Substitutions in a helical minibinder against dihydroneopterin aldolase

An isoleucine on a loop stands out among the mostly polar and charged residues of this site on dihydroneopterin aldolase from an unclassified Oceanicaulis. The binder has 67 residues and meets the site with two helices and the loop between them. All structures and outcomes are computed, not measured, and real binding may differ.

Target sequence: MPKIEIELAGVHQMVSLGVYDEERARKQQVRMDITIVLRELPREDDISATANYDDVAAAAREVATSKHFDLIERMAIEVAERLKTLKHVDSVRVRIRKIPSVLECDELYASVEM

Starting binder sequence: SRRRRLRALEYEERTAEASERAFWRKLNEARADPSARRRTIDHYEAMLDGLADLLDWLRRQKAKVRS

Backbone model:
């Protein structure tokens, strides 16, 4: 069966995130990768037939900045929950990426699908 | 270790500086574009404010490690 996936790659946001005191002392930059599967194929060539990309990004940013999150996993879950409520959205995948403070790796990720 | 801490701070600083340059370009382009949305400009400004604060914090931490 045909389906449409839309991905917003690298939605940037400054957020309050992490369990350590240093992380509460400053905001960190995250990048969100968001995949939306549309409930049905758009029947018209019009923005009302799809998930509006500006609204998707704005909703994700609103949730990510709504409060301090201790866990990047909780931020990803709450972003995904909000995006699932948007018109035309069947399923979502949200990945949130940050630079870890103490790990010897380039990025730390959390992903959720719902 | 002190050396590992300094390397991590420098990596985050370089990454934040690259982001700052990129968002300044985006903001300048958006301000020159009559069709740019206020929400887009507000977002770029908020990113730059956050990046400036982050860079100040990182530089203070680097100074602490070096002293």
């Amino acid at each position: 069966m045909p389906k449409i996936e839309i991905e917003l790659a690298g939605v940037h946001q400054m957020v309050s995130l992490g369990v350590y005191d240093e992380e509460r002392a400053r905001k960190q930059q995250v990048r969100m990768d968001i995949t939306i599967v549309l409930r049905e194929l758009p029947r018209e060539d019009d923005i009302s037939a799809t998930a509006n990309y500006d609204d998707v990004a704005a909703a994700a940013r609103e949730v990510a900045t709504s409060k301090h999150f201790d866990l990047i996993e909780r931020m990803a879950i709450e972003v995904a929950e909000r995006l699932k409520t948007l018109k035309h959205v069947d399923s979502v995948r949200v990945r949130i990426r940050k630079i870890p403070s103490v790990l010897e790796c380039d990025e730390l990720y959390a992903s959720v699908e719902m | 270790s002190r050396r590992r801490r300094l390397r991590a701070l420098e990596y985050e600083e370089r990454t934040a500086e690259a982001s700052e340059r990129a968002f300044w370009r985006k903001l300048n382009e958006a301000r020159a574009d009559p069709s740019a949305r206020r929400r887009t400009i507000d977002h770029y400004e908020a990113m730059l404010d956050g990046l400036a604060d982050l860079l100040d914090w990182l530089r203070r931490q680097k100074a602490k490690v070096r002293s």

Initially, binder helix 1 covers that isoleucine, target Ile99, while helix 2 runs from target Arg61 past Met14 to Arg26. Substitutions are always in the binder. Each round is made from and compared with the parent sequence, the best design so far.

Round 1 tests p.Arg4Glu + p.Trp57Leu. Arg4 forms a salt bridge with target Glu104, and Trp57 rests on target Glu22 and Arg26. Computed binding is weaker, and the parent sequence stays. Glu4 has no stable contact, Leu57 keeps only Arg26, and binder Arg5 loses its bridge to Glu22. Charge reversal near Glu104 and loss of the broad indole ring may both contribute.

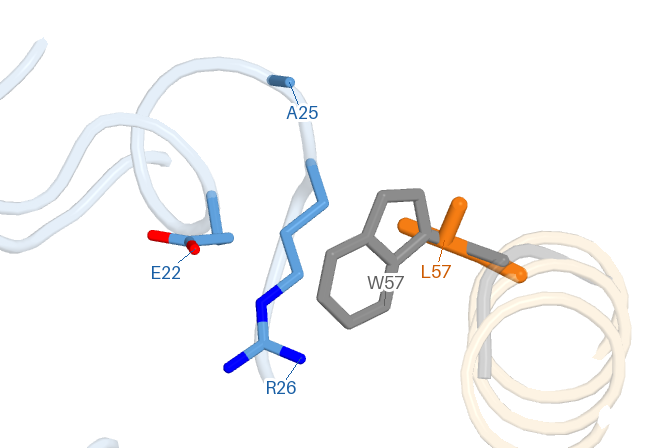
Close-up of p.Trp57Leu, with the old side chain in gray, the new one in orange and target Glu22, Ala25 and Arg26 in blue. Here and below, any dashes link polar atoms that lie close in one sampled model; the discussion ignores those that don't recur across predictions.

Round 2 tests p.Arg4Ala + p.Tyr11Arg + p.Thr15Asp. Arg4 pairs with target Glu104, while Tyr11 and Thr15 lie against target Ile99. The variant is predicted to outperform the parent sequence and replaces it. Arg11 and Asp15 keep the Ile99 packing and add salt bridges to target Asp106 and Arg31, respectively; Asp15 also hydrogen-bonds to target Gln29. Ala4 only grazes Glu104, and binder Glu12 trades its bridge with target Arg26 for a hydrogen bond to Ser101. Complementary charges around a hydrophobic contact probably explain the gain, although no substitution is isolated.

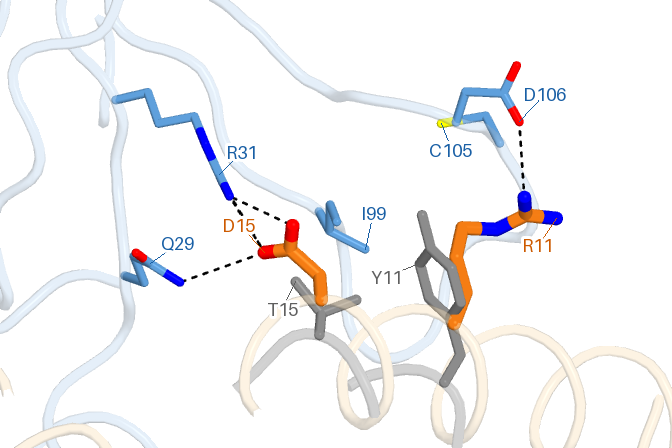
Close-up of p.Tyr11Arg + p.Thr15Asp with target Gln29, Arg31, Ile99 and Asp106.

Round 3 introduces p.Glu12Leu + p.Arg39Lys + p.Trp57Tyr. On the target, Glu12 contacts Ile99 and Ser101, Arg39 contacts Asp55 and Ala58, and Trp57 contacts Arg26 and Ser101. The predicted verdict is neutral, and the parent sequence is kept. Leu12 meets both former partners without the hydrogen bond, Lys39 gives up the Asp55 salt bridge, and Tyr57 retains Arg26. The lost polar contacts appear dispensable here, or are offset by leucine packing.

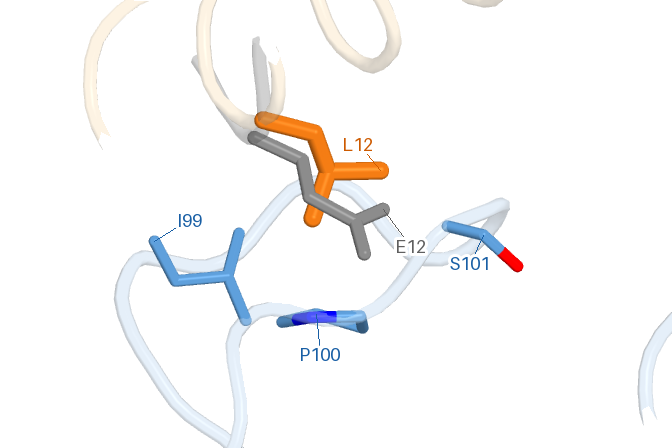
Close-up of p.Glu12Leu with target Ile99, Pro100 and Ser101.

Round 4 combines p.Ala8Tyr + p.Asp15Gln + p.Ser19His. Ala8 skims the target loop from Pro100 to Leu103, Asp15 engages target Gln29, Arg31 and Ile99, and Ser19 hydrogen-bonds to Gln29. The result is far poorer predicted binding, and the variant is dropped. It cannot be placed reliably on the target, so its contacts are unknown. Tyrosine may crowd the loop, and glutamine lacks the charge that complements Arg31.

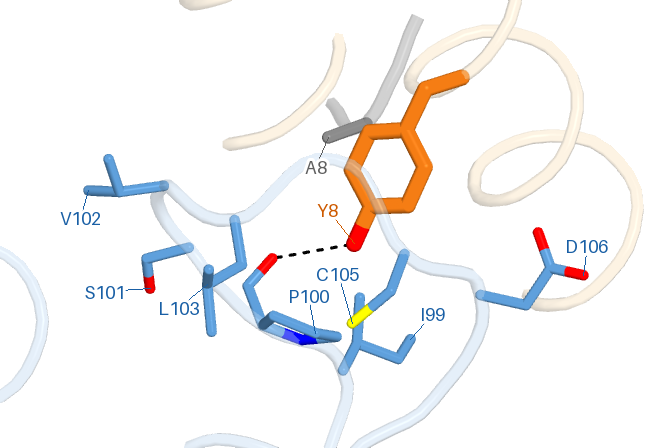
Close-up of p.Ala8Tyr with target Ile99 to Leu103, Cys105 and Asp106.

Round 5 tests p.Glu12Ser + p.His43Arg. Glu12 touches target Ile99 and Ser101, and His43 hydrogen-bonds to target Arg61. The pair is expected to weaken binding and is not kept. Ser12 hydrogen-bonds to the backbone of target Ile99 and Pro100 but loses the Ile99 packing. Arg43 brings a positive charge beside Arg61, and binder Arg39 loses its bridge to target Asp55. Reduced packing could be responsible, with an uncertain contribution from charge repulsion.

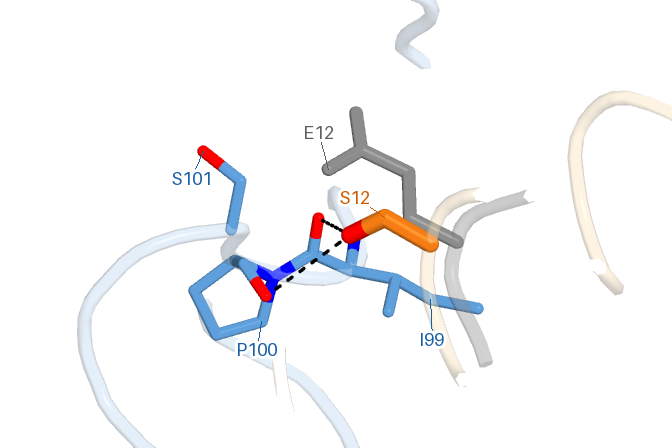
Close-up of p.Glu12Ser with target Ile99, Pro100 and Ser101.

Round 6 introduces p.His43Arg + p.Leu51Ile. His43 lies against target Arg61, and Leu51 against target Met14. The modelled interface is likely equal to that of the parent sequence, which stays. Arg43 again sits near Arg61, the Asp55 bridge again disappears, and Ile51 only brushes Met14. Arginine being tolerated here suggests that Ser12 is the larger liability in round 5.

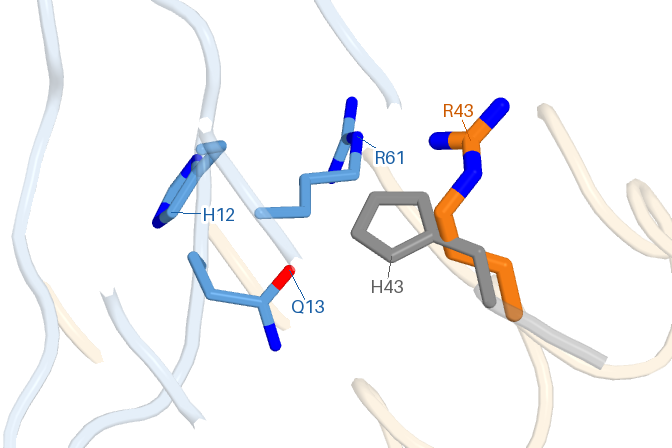
Close-up of p.His43Arg with target His12, Gln13 and Arg61.

Round 7 combines p.Asp15Val + p.Phe23Tyr. Asp15 contacts target Gln29, Arg31 and Ile99, and Phe23 leans on target His12. Computed binding is much weaker, and neither substitution is retained. Val15 preserves only the Ile99 packing, while Tyr23 scarcely reaches His12 and Gln29. Valine cannot supply a salt bridge or side-chain hydrogen bond, a plausible cause alongside the loosened aromatic contact.

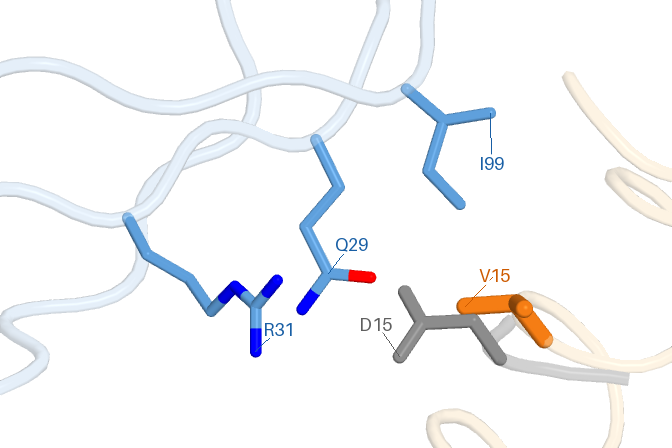
Close-up of p.Asp15Val with target Gln29, Arg31 and Ile99.

Round 8 tests p.Asp15Gln + p.Phe23Met + p.Arg39Ile. Asp15 and Arg39 form salt bridges with target Arg31 and Asp55, respectively, and Phe23 meets target His12. The variant is predicted to fall far below the parent sequence and is discarded. Gln15 still hydrogen-bonds to target Gln29 and lies against Arg31 and Ile99, but without an ion pair. Met23 grazes His12, and Ile39 has no lasting contact. Polarity may be no replacement for charge at position 15, though the other substitutions could share the cost.

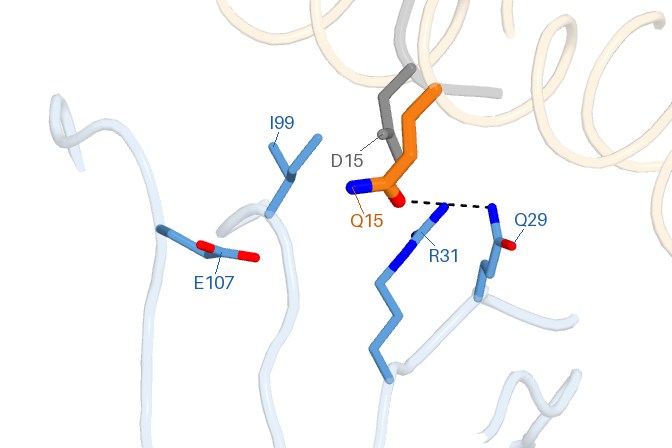
Close-up of p.Asp15Gln with target Gln29, Arg31, Ile99 and Glu107.

Round 9 introduces p.Ala4Met + p.Glu12Tyr. Ala4 just reaches target Glu104, and Glu12 contacts target Ile99 and Ser101. Overall, predicted binding is poorer, so the parent sequence stands. Met4 rests on Glu104 and Tyr12 on Ile99 and Ser101, but the Ser101 hydrogen bond is gone, and binder Arg60 approaches the similarly charged target Arg26. Added bulk apparently fails to compensate for these polar changes.

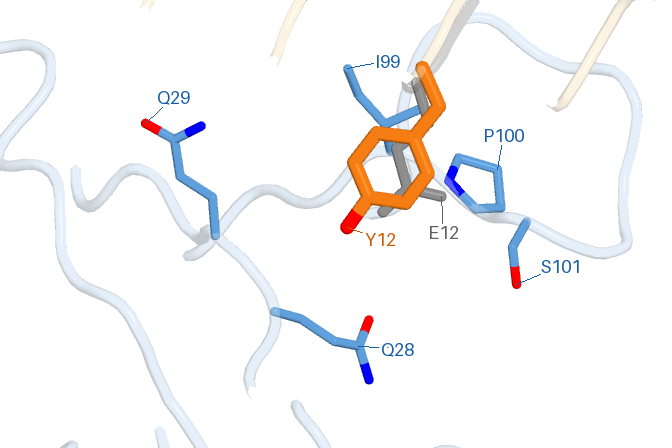
Close-up of p.Glu12Tyr with target Gln28, Gln29 and Ile99 to Ser101.

Round 10 combines p.Arg7Tyr + p.Leu9Asp + p.Met47Ile. Arg7 bridges to target Glu104, Leu9 skims target Ser101, and Met47 spreads across target His12, Gln13, Met14 and Gln29. The computed verdict is a large loss, and the variant is set aside. No dependable binding arrangement emerges. Possible causes include removing the ion pair and putting a branched side chain where flexible methionine follows the target's strands.

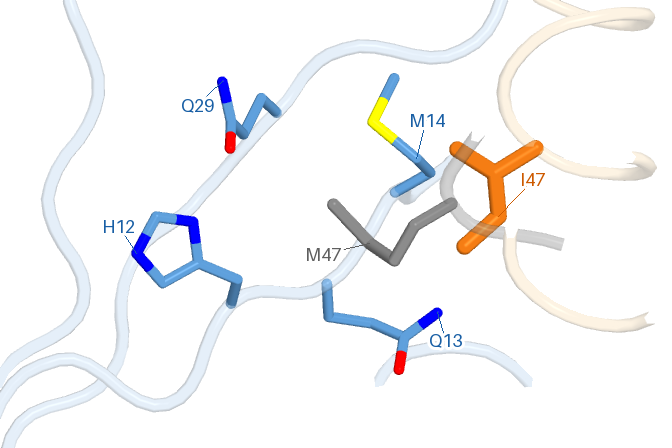
Close-up of p.Met47Ile, laid onto the parent sequence's pose, with target His12, Gln13, Met14 and Gln29.

Round 11 tests p.His43Tyr + p.Leu54Gln. His43 hydrogen-bonds to target Arg61, and Leu54 touches target Met14 and Arg26. The pair is expected to strengthen binding, and the variant becomes the parent sequence. Tyr43 keeps the Arg61 contacts and adds a hydrogen bond to the backbone of target His12, while Gln54 lies against target Met14 and Gln28. Binder Arg5 and Asp53 gain hydrogen bonds to the target backbone at Ser101 and Lys27, respectively, and binder Glu12 returns from Ser101 to Arg26. Tyrosine's longer reach and glutamine's fit beside polar residues may both help.

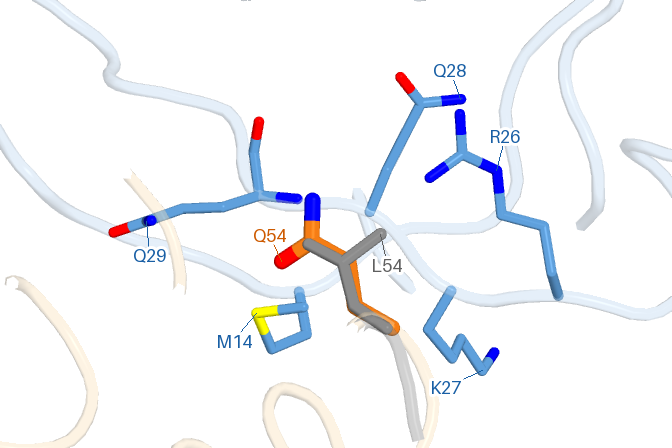
Close-up of p.Leu54Gln with target Met14 and Arg26 to Gln29.

Round 12 introduces p.Asn28Ala + p.Ser35Thr. Neither Asn28 in helix 1 nor Ser35 in the connecting loop holds a contact with the target. The predicted interface likely matches that of the parent sequence, which is kept. The new residues also stay off the interface, which probably explains the result.

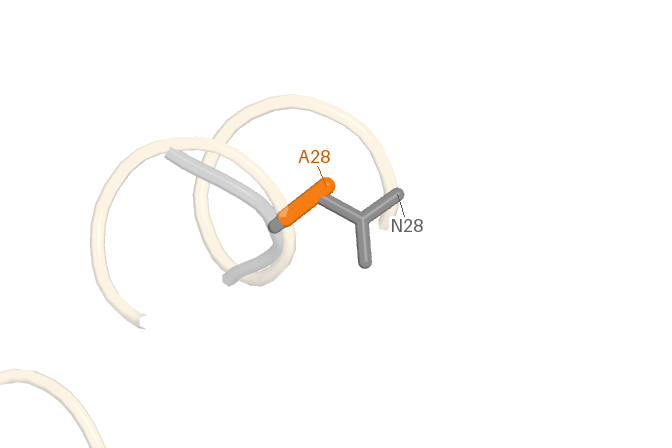
Close-up of p.Asn28Ala, with no target residue near enough to draw.

Round 13 combines p.Leu9Glu + p.Glu12Asp + p.Leu51Met. Leu9 grazes target Ser101, Glu12 engages target Arg26 and Ile99, and Leu51 rests on target Met14. Computed binding is far weaker, and the parent sequence stays. Glu9 has no stable partner, while Asp12 and Met51 make only glancing contacts. Binder Arg7 loses its bridge to target Glu104, and binder Arg11 its Ile99 packing. Aspartate may be too short to span Arg26 and Ile99, and helix 1 seems to loosen more generally.

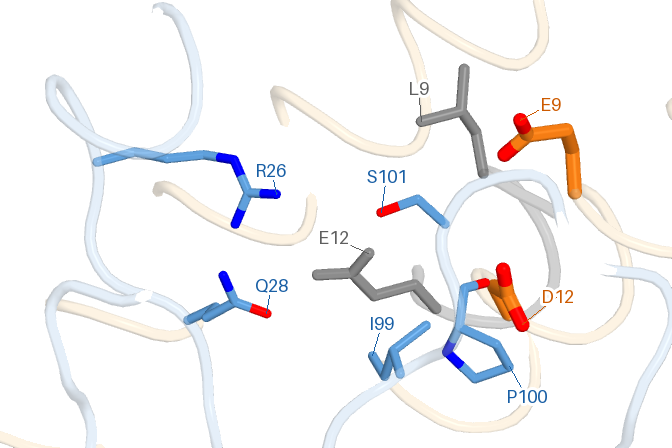
Close-up of p.Leu9Glu + p.Glu12Asp with target Arg26, Gln28 and Ile99 to Ser101.

Round 14 tests p.Glu20His + p.Ala46Ser. Glu20 has no lasting target contact, and Ala46 only brushes target Met14. On balance, predicted binding is unaffected, and the pair is not adopted. Neither new residue engages the target, which presumably limits the effect. Binder Leu51 gains packing with target Gln29, while binder Asp53 loses its bond to target Lys27.

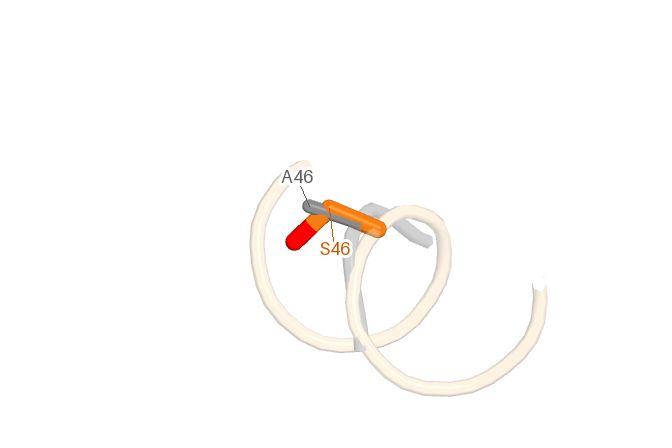
Close-up of p.Ala46Ser, with no target residue near enough to draw.

Round 15 introduces p.Glu12Ile + p.Phe23Gln + p.Tyr43Lys. Glu12 contacts target Arg26 and Ile99, Phe23 meets target His12, and Tyr43 links target His12 and Arg61. Together they are expected to weaken binding greatly, and none is kept. The binder's placement is too uncertain to assign contacts. Removing both aromatic rings around His12 is a plausible cause, perhaps compounded by the branched residue at binder position 12.

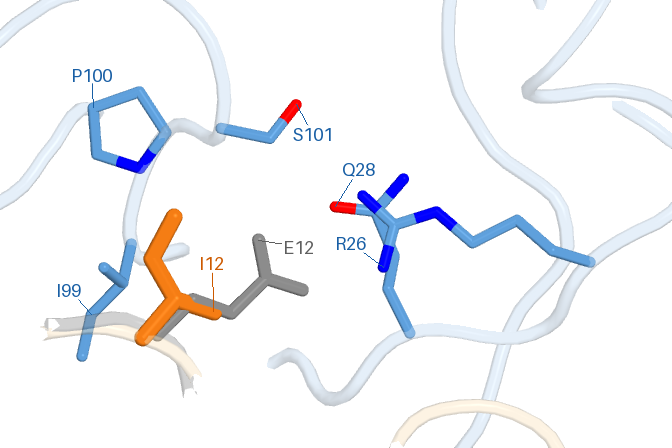
Close-up of p.Glu12Ile, laid onto the parent sequence's pose, with target Arg26, Gln28 and Ile99 to Ser101.

Round 16 combines p.Asp15His + p.Met47Leu. Asp15 engages target Arg31 and Ile99, and Met47 covers target His12, Gln13, Met14 and Gln29. The modelled interface is likely far worse than that of the parent sequence, which stands. His15 keeps Ile99 but not the salt bridge, and Leu47 reaches only His12 and Gln13. Binder Arg11, Asp53 and Gln54 also lose contacts. The missing charge and leucine's shorter reach are both reasonable explanations.

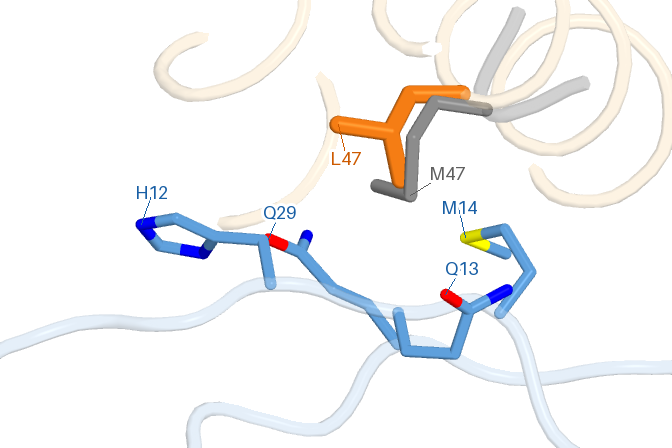
Close-up of p.Met47Leu with target His12, Gln13, Met14 and Gln29.

Round 17 tests p.Ala8Phe + p.Asp53Ser + p.Trp57Asp. Ala8 skims target Pro100 to Leu103, Asp53 bonds to the backbone of target Lys27, and Trp57 covers target Glu22 and Arg26, also bonding to the Glu22 backbone. The variant is predicted to underperform the parent sequence by a wide margin and is dropped. No reliable complex is obtained. As in round 4, a ring at position 8 may crowd the loop, though the helix 2 substitutions could matter as much.

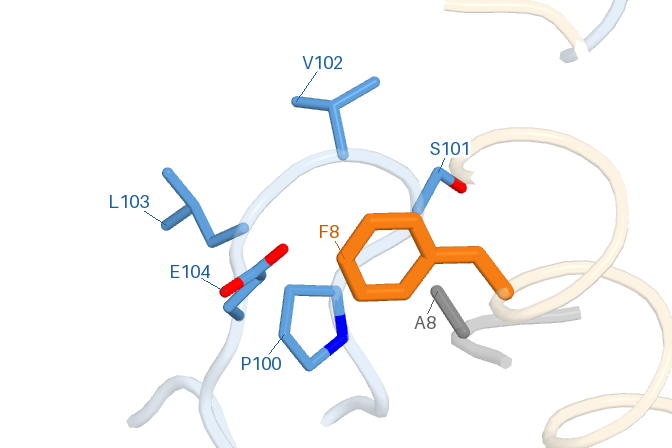
Close-up of p.Ala8Phe with target Pro100 to Glu104.

Round 18 introduces p.Phe23His + p.Leu51Phe + p.Leu58Phe. Phe23 touches target His12, Leu51 touches target Met14, and Leu58 has no stable partner. The predicted verdict is a loss, and the parent sequence stays. His23 retains His12, Phe51 covers Met14 and target Gln29, and Phe58 grazes target Arg26. Binder Met47 loses its contact with Gln29, and binder Arg11 and Asp53 lose theirs with target Ile99 and Lys27. The larger ring at position 51 may displace neighboring contacts.

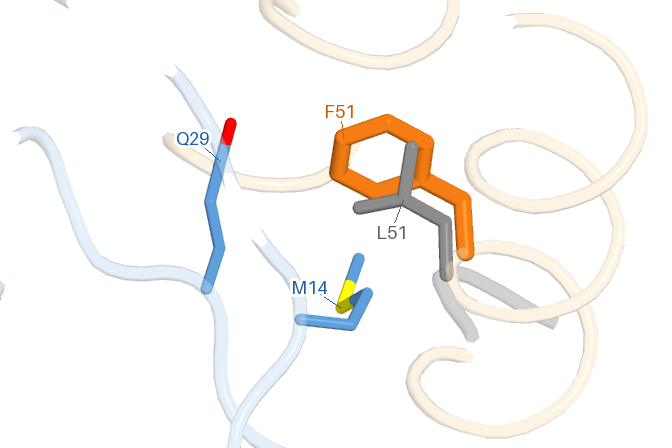
Close-up of p.Leu51Phe with target Met14 and Gln29.

The best design is that of round 11, carrying p.Arg4Ala + p.Tyr11Arg + p.Thr15Asp + p.His43Tyr + p.Leu54Gln. It is predicted to bind far better than the starting design, and its interface is modelled with confidence.

Final binder sequence: SRRARLRALEREERDAEASERAFWRKLNEARADPSARRRTIDYYEAMLDGLADQLDWLRRQKAKVRS

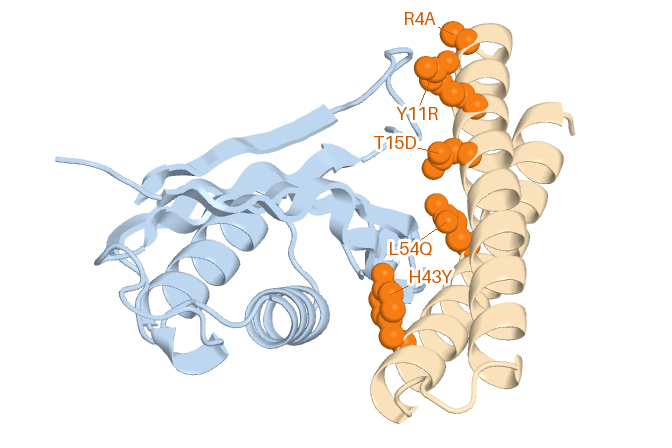
The final complex, with the target in pale blue, the binder in pale orange and side chains that differ from the start as orange spheres.

On helix 1, the predictions favor side chains that cover target Ile99 while pairing with the charges around it: binder Arg11 with Asp106, Glu12 with Arg26, and Asp15 with Arg31. Every variant replacing Asp15 fares far worse, although each carries other substitutions. Position 12 tolerates leucine in one combination, whereas serine, aspartate, isoleucine and tyrosine appear only in poorer variants. Binder Arg7 adds a salt bridge to target Glu104, Ser19 a hydrogen bond to target Gln29, and Phe23 an aromatic contact with target His12.

On helix 2, they favor Tyr43 linking target Arg61 to the His12 backbone, flexible Met47 across the strands, and medium-sized Leu51 and Gln54 against target Met14. Binder Asp53 and Trp57 add bonds to the target backbone, and the arginines at 37 and 39 complement target Asp54 and Asp55, though Arg39 appears replaceable. The substitutions to avoid, as inferred from these combined changes, are those that remove the negative charge at position 15, place a large ring at position 8, exchange Met47 for a branched residue, or strip the aromatic side chains from around target His12.